# Fitting a helical minibinder to a GntR-type domain

The strands and loops of a small domain pose an awkward chemical problem: nonpolar side chains, charged groups and exposed backbone lie close together, and a partner must accommodate them all. Here the target is an HTH gntR-type domain-containing protein from Actinocatenispora, possibly a single domain of it, and the partner is a helical minibinder of 77 residues. All structures are computed, and every effect comes from comparing predicted interfaces, not from measurement.

Target sequence: MEISGDVPRYKYEQAADVIEARIESGEWPVRLPGEIELSRDLGVGRNTLRHALRLLADRGVVKILPGVAVYVVKSADRDSDS

Starting binder: MSKKERLEKKLEELKIKIGAVANLAIAVHNLIKMYKKNPTKDSKKIIKILKKMRDFLNEIHMKLFEMYEKVYDELNQ

Each mutant is made from the best design so far and compared with it. Target residues are labelled as such, and all others belong to the binder.

## 1. Ile26Val

Ile26, in helix 1, lies against target Val30 and Arg31. The mutant ranks about the same and is set aside. Valine, one carbon shorter, keeps only target Val30, so the nonpolar contact with the arginine seems dispensable.

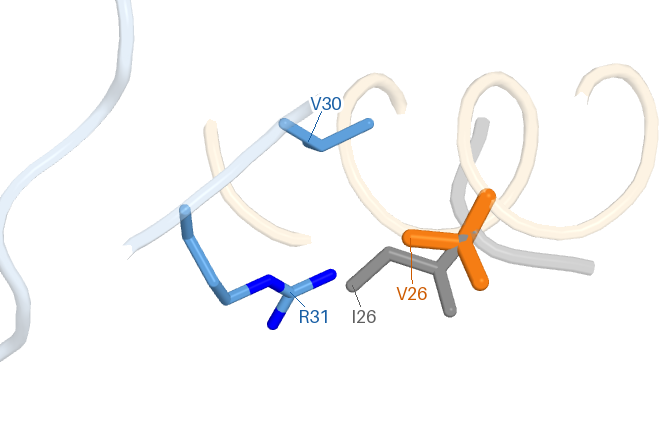
Ile26Val beside target Val30 and Arg31, with the old side chain gray, the new one orange and target residues blue. The close-ups each come from a single predicted structure, whose polar contacts are dashed; only those that persist from model to model count as bonds in the text.

## 2. Asn23Gln + Tyr68Ile

Asn23 in helix 1 hydrogen-bonds to target Arg31, while Tyr68 in helix 2 rests on target Leu65. Predicted binding is far weaker, and the starting design stays. No reliable binding arrangement emerges, so neither the longer amide nor the loss of the ring can be singled out.

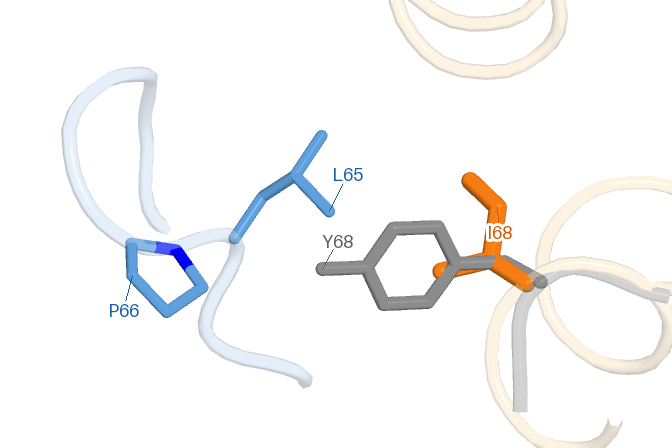
Tyr68Ile, overlaid on the earlier design's pose, with target Leu65 and Pro66.

## 3. Phe65Ile

Phe65, in helix 2, contacts the strand residues Lys63 and Tyr71 of the target. The substitution is expected to enhance affinity, giving a new best design so far. Isoleucine keeps both partners, and Tyr72 now reaches target Pro66, although helix 1 gives up contacts with target Val30, Arg31 and Leu65. The smaller, branched side chain may let the helices settle differently.

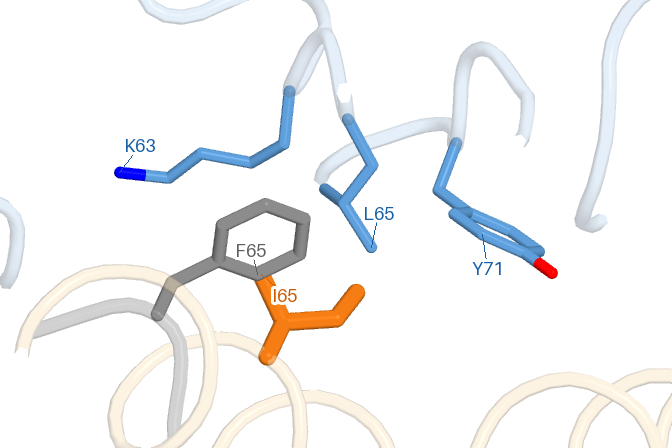
Phe65Ile with target Lys63, Leu65 and Tyr71.

## 4. Lys15Glu + Ala22Val

In helix 1, Lys15 touches target Val68 and Ala22 meets target Tyr71. This mutant ranks worse and is dropped. Both contacts survive and Val22 adds target Val30, but Asn23 loses its hydrogen bond to target Arg31. Extra bulk at position 22 may shift the helix, though the charge reversal could also be responsible.

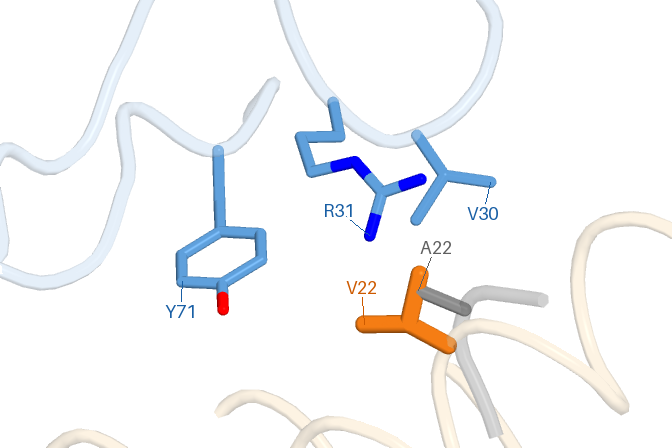
Ala22Val with target Val30, Arg31 and Tyr71.

## 5. Ile18Phe + Asn58Val

Ile18 in helix 1 lies on target Leu65 and Tyr71, and Asn58 in helix 2 touches target Lys74. The pair is predicted to be harmful and is not kept. Phe18 adds target Val68, Val58 moves to target Arg78, and His29 and His61 gain contacts, but Tyr72 leaves target Pro66. The new contacts may come at the expense of the overall fit.

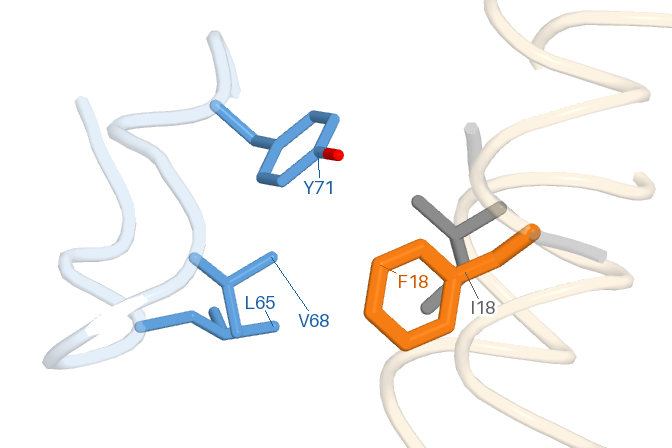
Ile18Phe with target Leu65, Val68 and Tyr71.

## 6. Ile18Thr + Tyr68Trp

Ile18 and Tyr68 both contact target Leu65, and Ile18 also meets target Tyr71. Predicted binding is stronger, and both substitutions are carried forward. Thr18 retains only target Tyr71, whereas Trp68 spreads across target Leu65, Pro66 and Val68. A broad indole ring plausibly suits this nonpolar patch, although the paired change cannot apportion the credit.

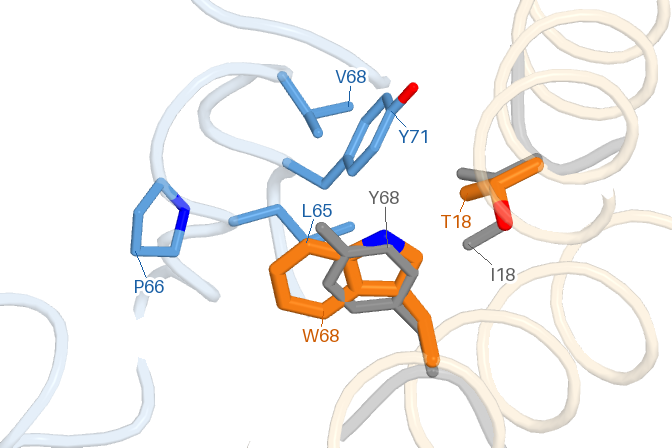
Tyr68Trp and Ile18Thr with target Leu65, Pro66, Val68 and Tyr71.

## 7. Asn58Tyr

Asn58 now only grazes target Lys74. Tyrosine is predicted to be harmless but no better, and is not adopted. It lies against target Val73 and Lys74 and hydrogen-bonds to the backbone of target Val72 and Lys74. These contacts do not explain the unchanged ranking.

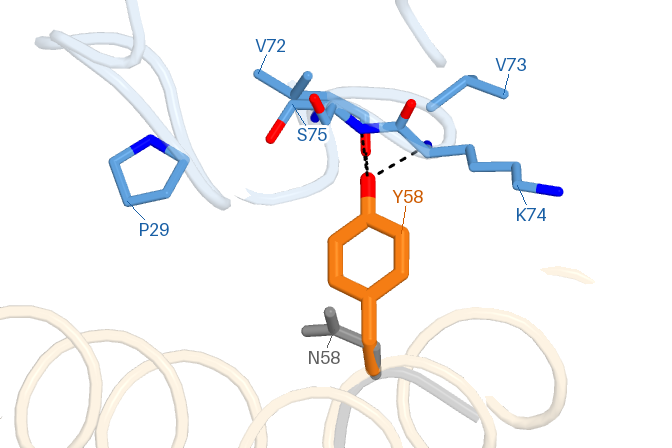
Asn58Tyr with target Pro29, Val72, Val73, Lys74 and Ser75.

## 8. Lys15Asn + Thr18Asp

Lys15 and Thr18, about a helical turn apart, touch target Val68 and Tyr71 respectively. The mutant ranks far worse and is discarded. The model finds no dependable placement for it. A carboxylate beside the aromatic ring could be costly to strip of water, but the shortening at position 15 may matter too.

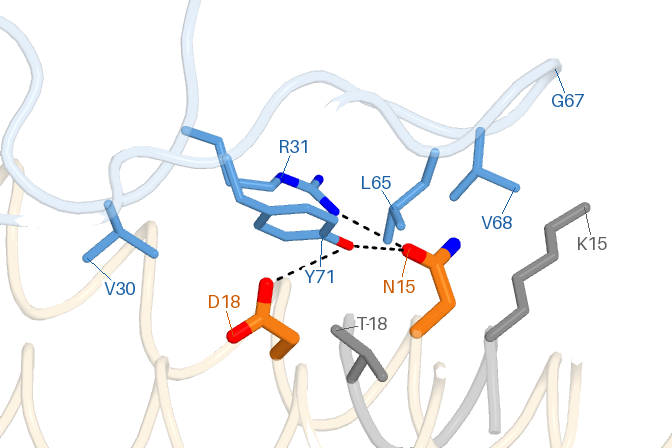
Lys15Asn and Thr18Asp with target Val30, Arg31, Leu65, Gly67, Val68 and Tyr71.

## 9. Asn23Asp

The amide of Asn23 hydrogen-bonds to target Arg31. Predicted binding is essentially unchanged, so asparagine stays. Aspartate forms a salt bridge with the same arginine, but the added attraction may be offset by the cost of taking charged groups out of water.

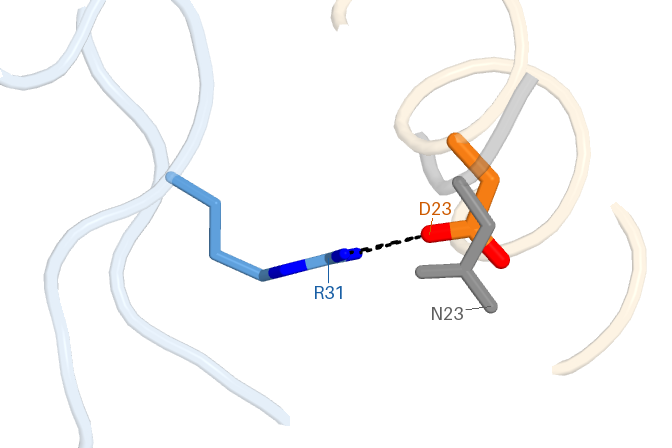
Asn23Asp with target Arg31.

## 10. Lys15Arg + Glu69Ala

Lys15 touches target Val68, while Glu69 in helix 2 lies along target Lys63 and forms a salt bridge with it. Together the substitutions are expected to reduce affinity sharply, and neither is kept. Arg15 preserves both charge and contact, whereas Ala69 has no lasting partner. The missing salt bridge is the likelier cause, though it is not tested alone.

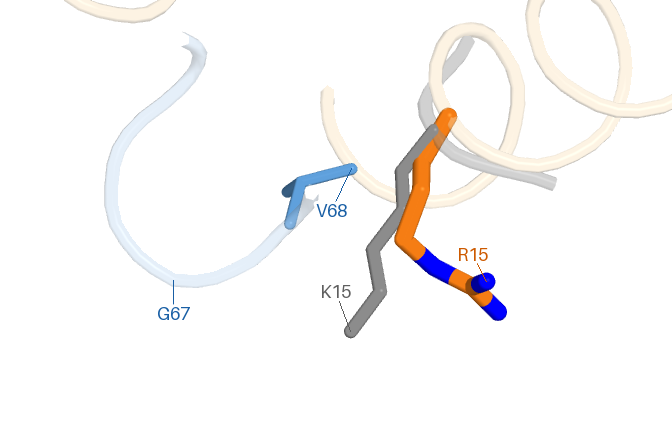
Lys15Arg with target Gly67 and Val68.

## 11. His29Thr + Asn58Leu

His29 in helix 1 rests on target Pro29, and Asn58 brushes target Lys74. The ranking holds level, and the best design so far stands. Thr29 still meets the proline and Leu58 reaches target Arg78, suggesting that both positions tolerate varied chemistry.

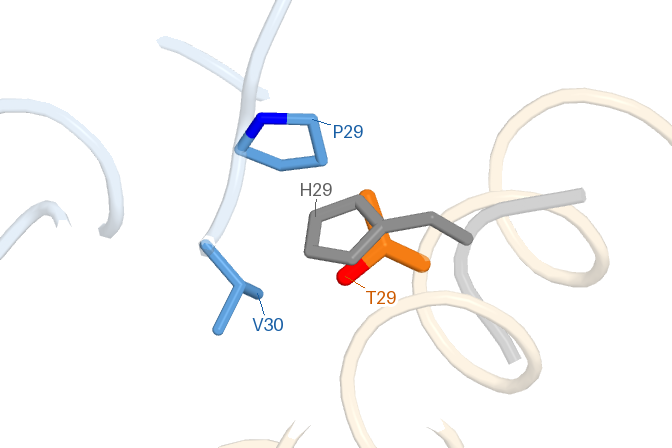
His29Thr with target Pro29 and Val30.

## 12. Ala22Val + Ile26Trp

Ala22 faces target Tyr71, and Ile26 faces target Val30. Predicted binding is much weaker, and the mutant is dropped. No well-defined complex is obtained. Enlarging side chains on adjacent turns may hold helix 1 away from the target, and Val22 also features in mutant 4.

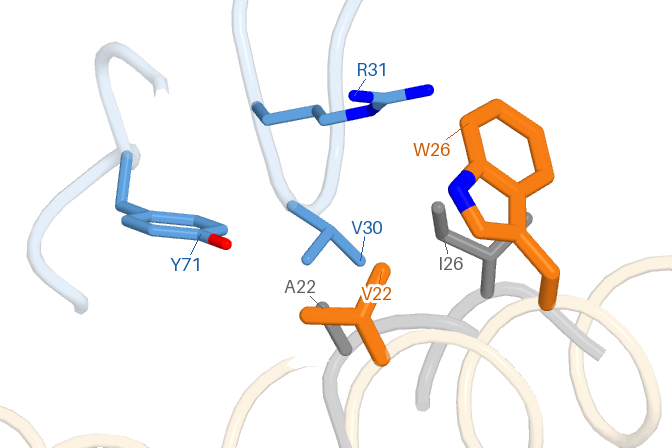
Ala22Val and Ile26Trp with target Val30, Arg31 and Tyr71.

## 13. Ile65Leu

Ile65 contacts target Lys63 and Tyr71. Its isomer ranks worse, so isoleucine remains. Leu65 trades target Lys63 for target Leu65, and Trp68 loses target Val68. Since size is unchanged and the larger phenylalanine also fares less well, branching close to the backbone seems to suit this spot.

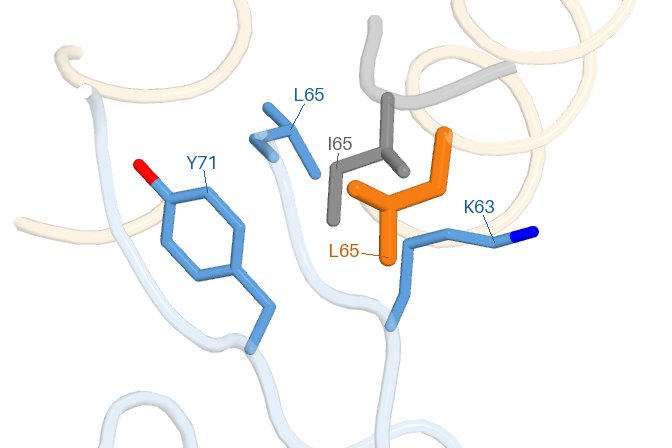
Ile65Leu with target Lys63, Leu65 and Tyr71.

## 14. Leu24Lys + Asn58His

Leu24 in helix 1 makes no persistent contact with the target, and Asn58 skims target Lys74. The pair is predicted to be helpful and yields a new best design so far. His58 hydrogen-bonds to the backbone of target Val73, and salt bridges appear from Lys51 to target Asp79 and from Arg54 to target Asp77.

Histidine may help position this acidic loop, but backbone bonding alone brings no gain with Tyr58. Lys24 stays off the interface, yet could contribute through its charge.

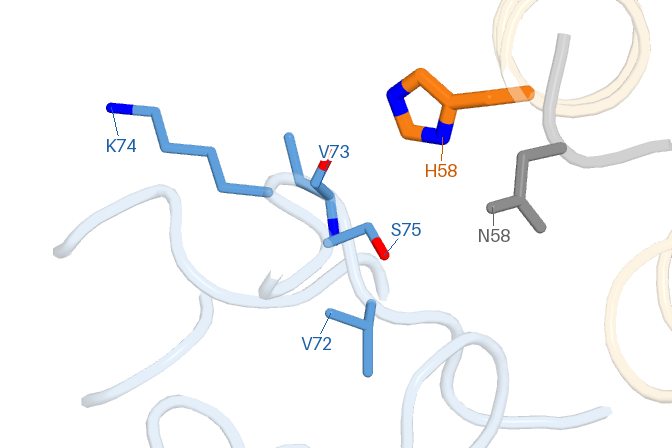
Asn58His with target Val72, Val73, Lys74 and Ser75.

## 15. Ala25Phe + Lys51Ser

Ala25 in helix 1 touches target Val30, and Lys51 in helix 2 pairs with target Asp79. The predicted effect is neutral, and the mutant is set aside. Phe25 covers target Pro29 and Val30, while Ser51 loses the salt bridge. Gain and loss may cancel, or both may be small.

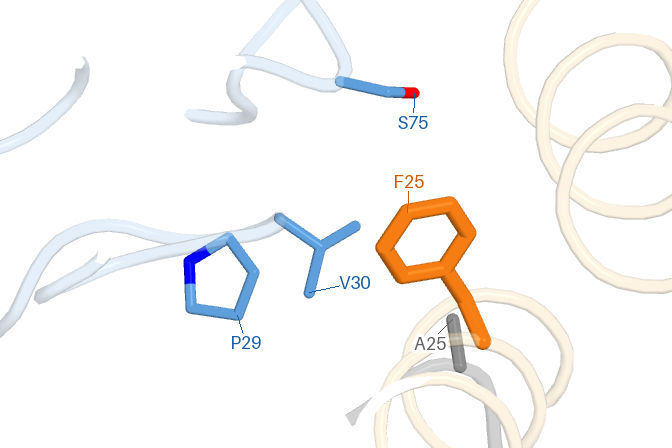
Ala25Phe with target Pro29, Val30 and Ser75.

## 16. Thr18Ile + Asn23Ile

Thr18 meets target Tyr71, and Asn23 bonds to target Arg31. Little change in affinity is expected, and neither substitution is retained. Ile18 keeps the tyrosine contact, while Ile23 finds no stable partner. The hydrogen bond thus appears optional, and the tolerated return of Ile18 points toward Trp68 as the source of the gain in mutant 6.

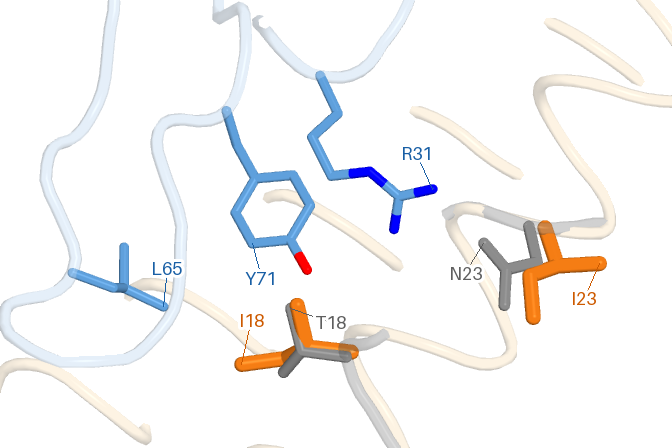
Thr18Ile and Asn23Ile with target Arg31, Leu65 and Tyr71.

## 17. Lys36Glu

Lys36, in helix 1, forms a salt bridge with target Asp79. Reversing the charge is predicted to be harmless, but lysine stays for lack of any gain. Glu36 disengages, Lys51 and Arg54 lose their salt bridges, and Lys33 forms one with target Asp77. The loop seems able to swap partners at little cost.

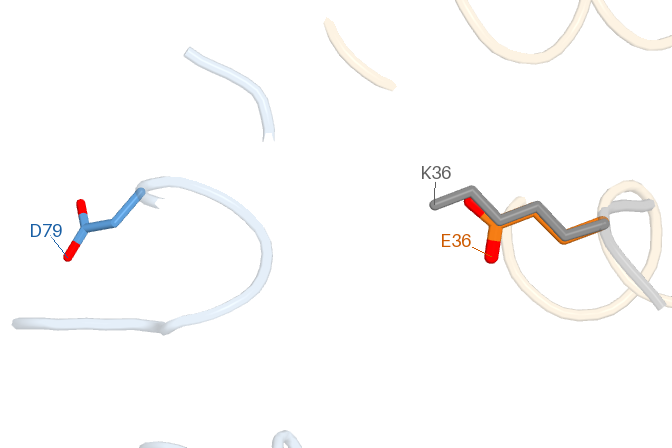
Lys36Glu with target Asp79.

## 18. Trp68Leu

Trp68 covers target Leu65, Pro66 and Val68. With leucine, predicted binding is far weaker, so tryptophan is kept. The smaller side chain scarcely reaches target Leu65, and Lys51 also loses its salt bridge. This single substitution supports the inference that the patch needs a broad side chain, as well as a nonpolar one.

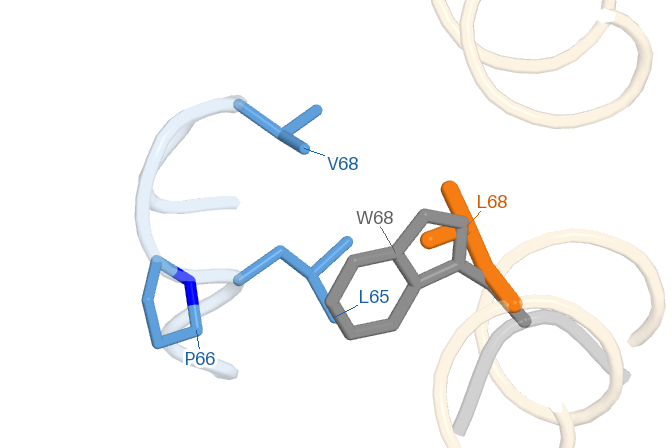
Trp68Leu with target Leu65, Pro66 and Val68.

## What the target wants from a binder

The best design overall is mutant 14, carrying Ile18Thr + Leu24Lys + Asn58His + Phe65Ile + Tyr68Trp. It ranks far better than the start, and its predicted interface is well defined.

Final binder: MSKKERLEKKLEELKIKTGAVANKAIAVHNLIKMYKKNPTKDSKKIIKILKKMRDFLHEIHMKLIEMWEKVYDELNQ

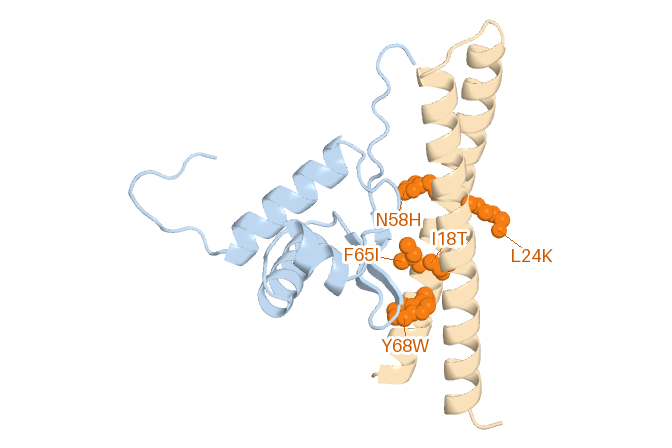
The final complex, with the target pale blue, the binder pale orange and side chains that differ from the start as orange spheres.

The predictions favor an interface carried by helix 2: a large aromatic at position 68 over target Leu65, Pro66 and Val68, isoleucine at 65 against target Lys63 and Tyr71, and probably a carboxylate at 69 for target Lys63. His58, introduced with Lys24, is favored beside the target backbone. Basic residues complement target Asp77 and Asp79, though no single salt bridge there appears essential.

On helix 1, the predictions favor modest side chains facing target Tyr71 and Val30: threonine or isoleucine at 18, alanine at 22, and isoleucine or valine at 26. Positions 23, 25 and 29 appear more permissive.

The clearest choices to avoid are leucine at 68 and leucine or phenylalanine at 65. Evidence from paired substitutions also cautions against added bulk at 22 and 26, aspartate or phenylalanine at 18, and replacing Lys15 or Glu69.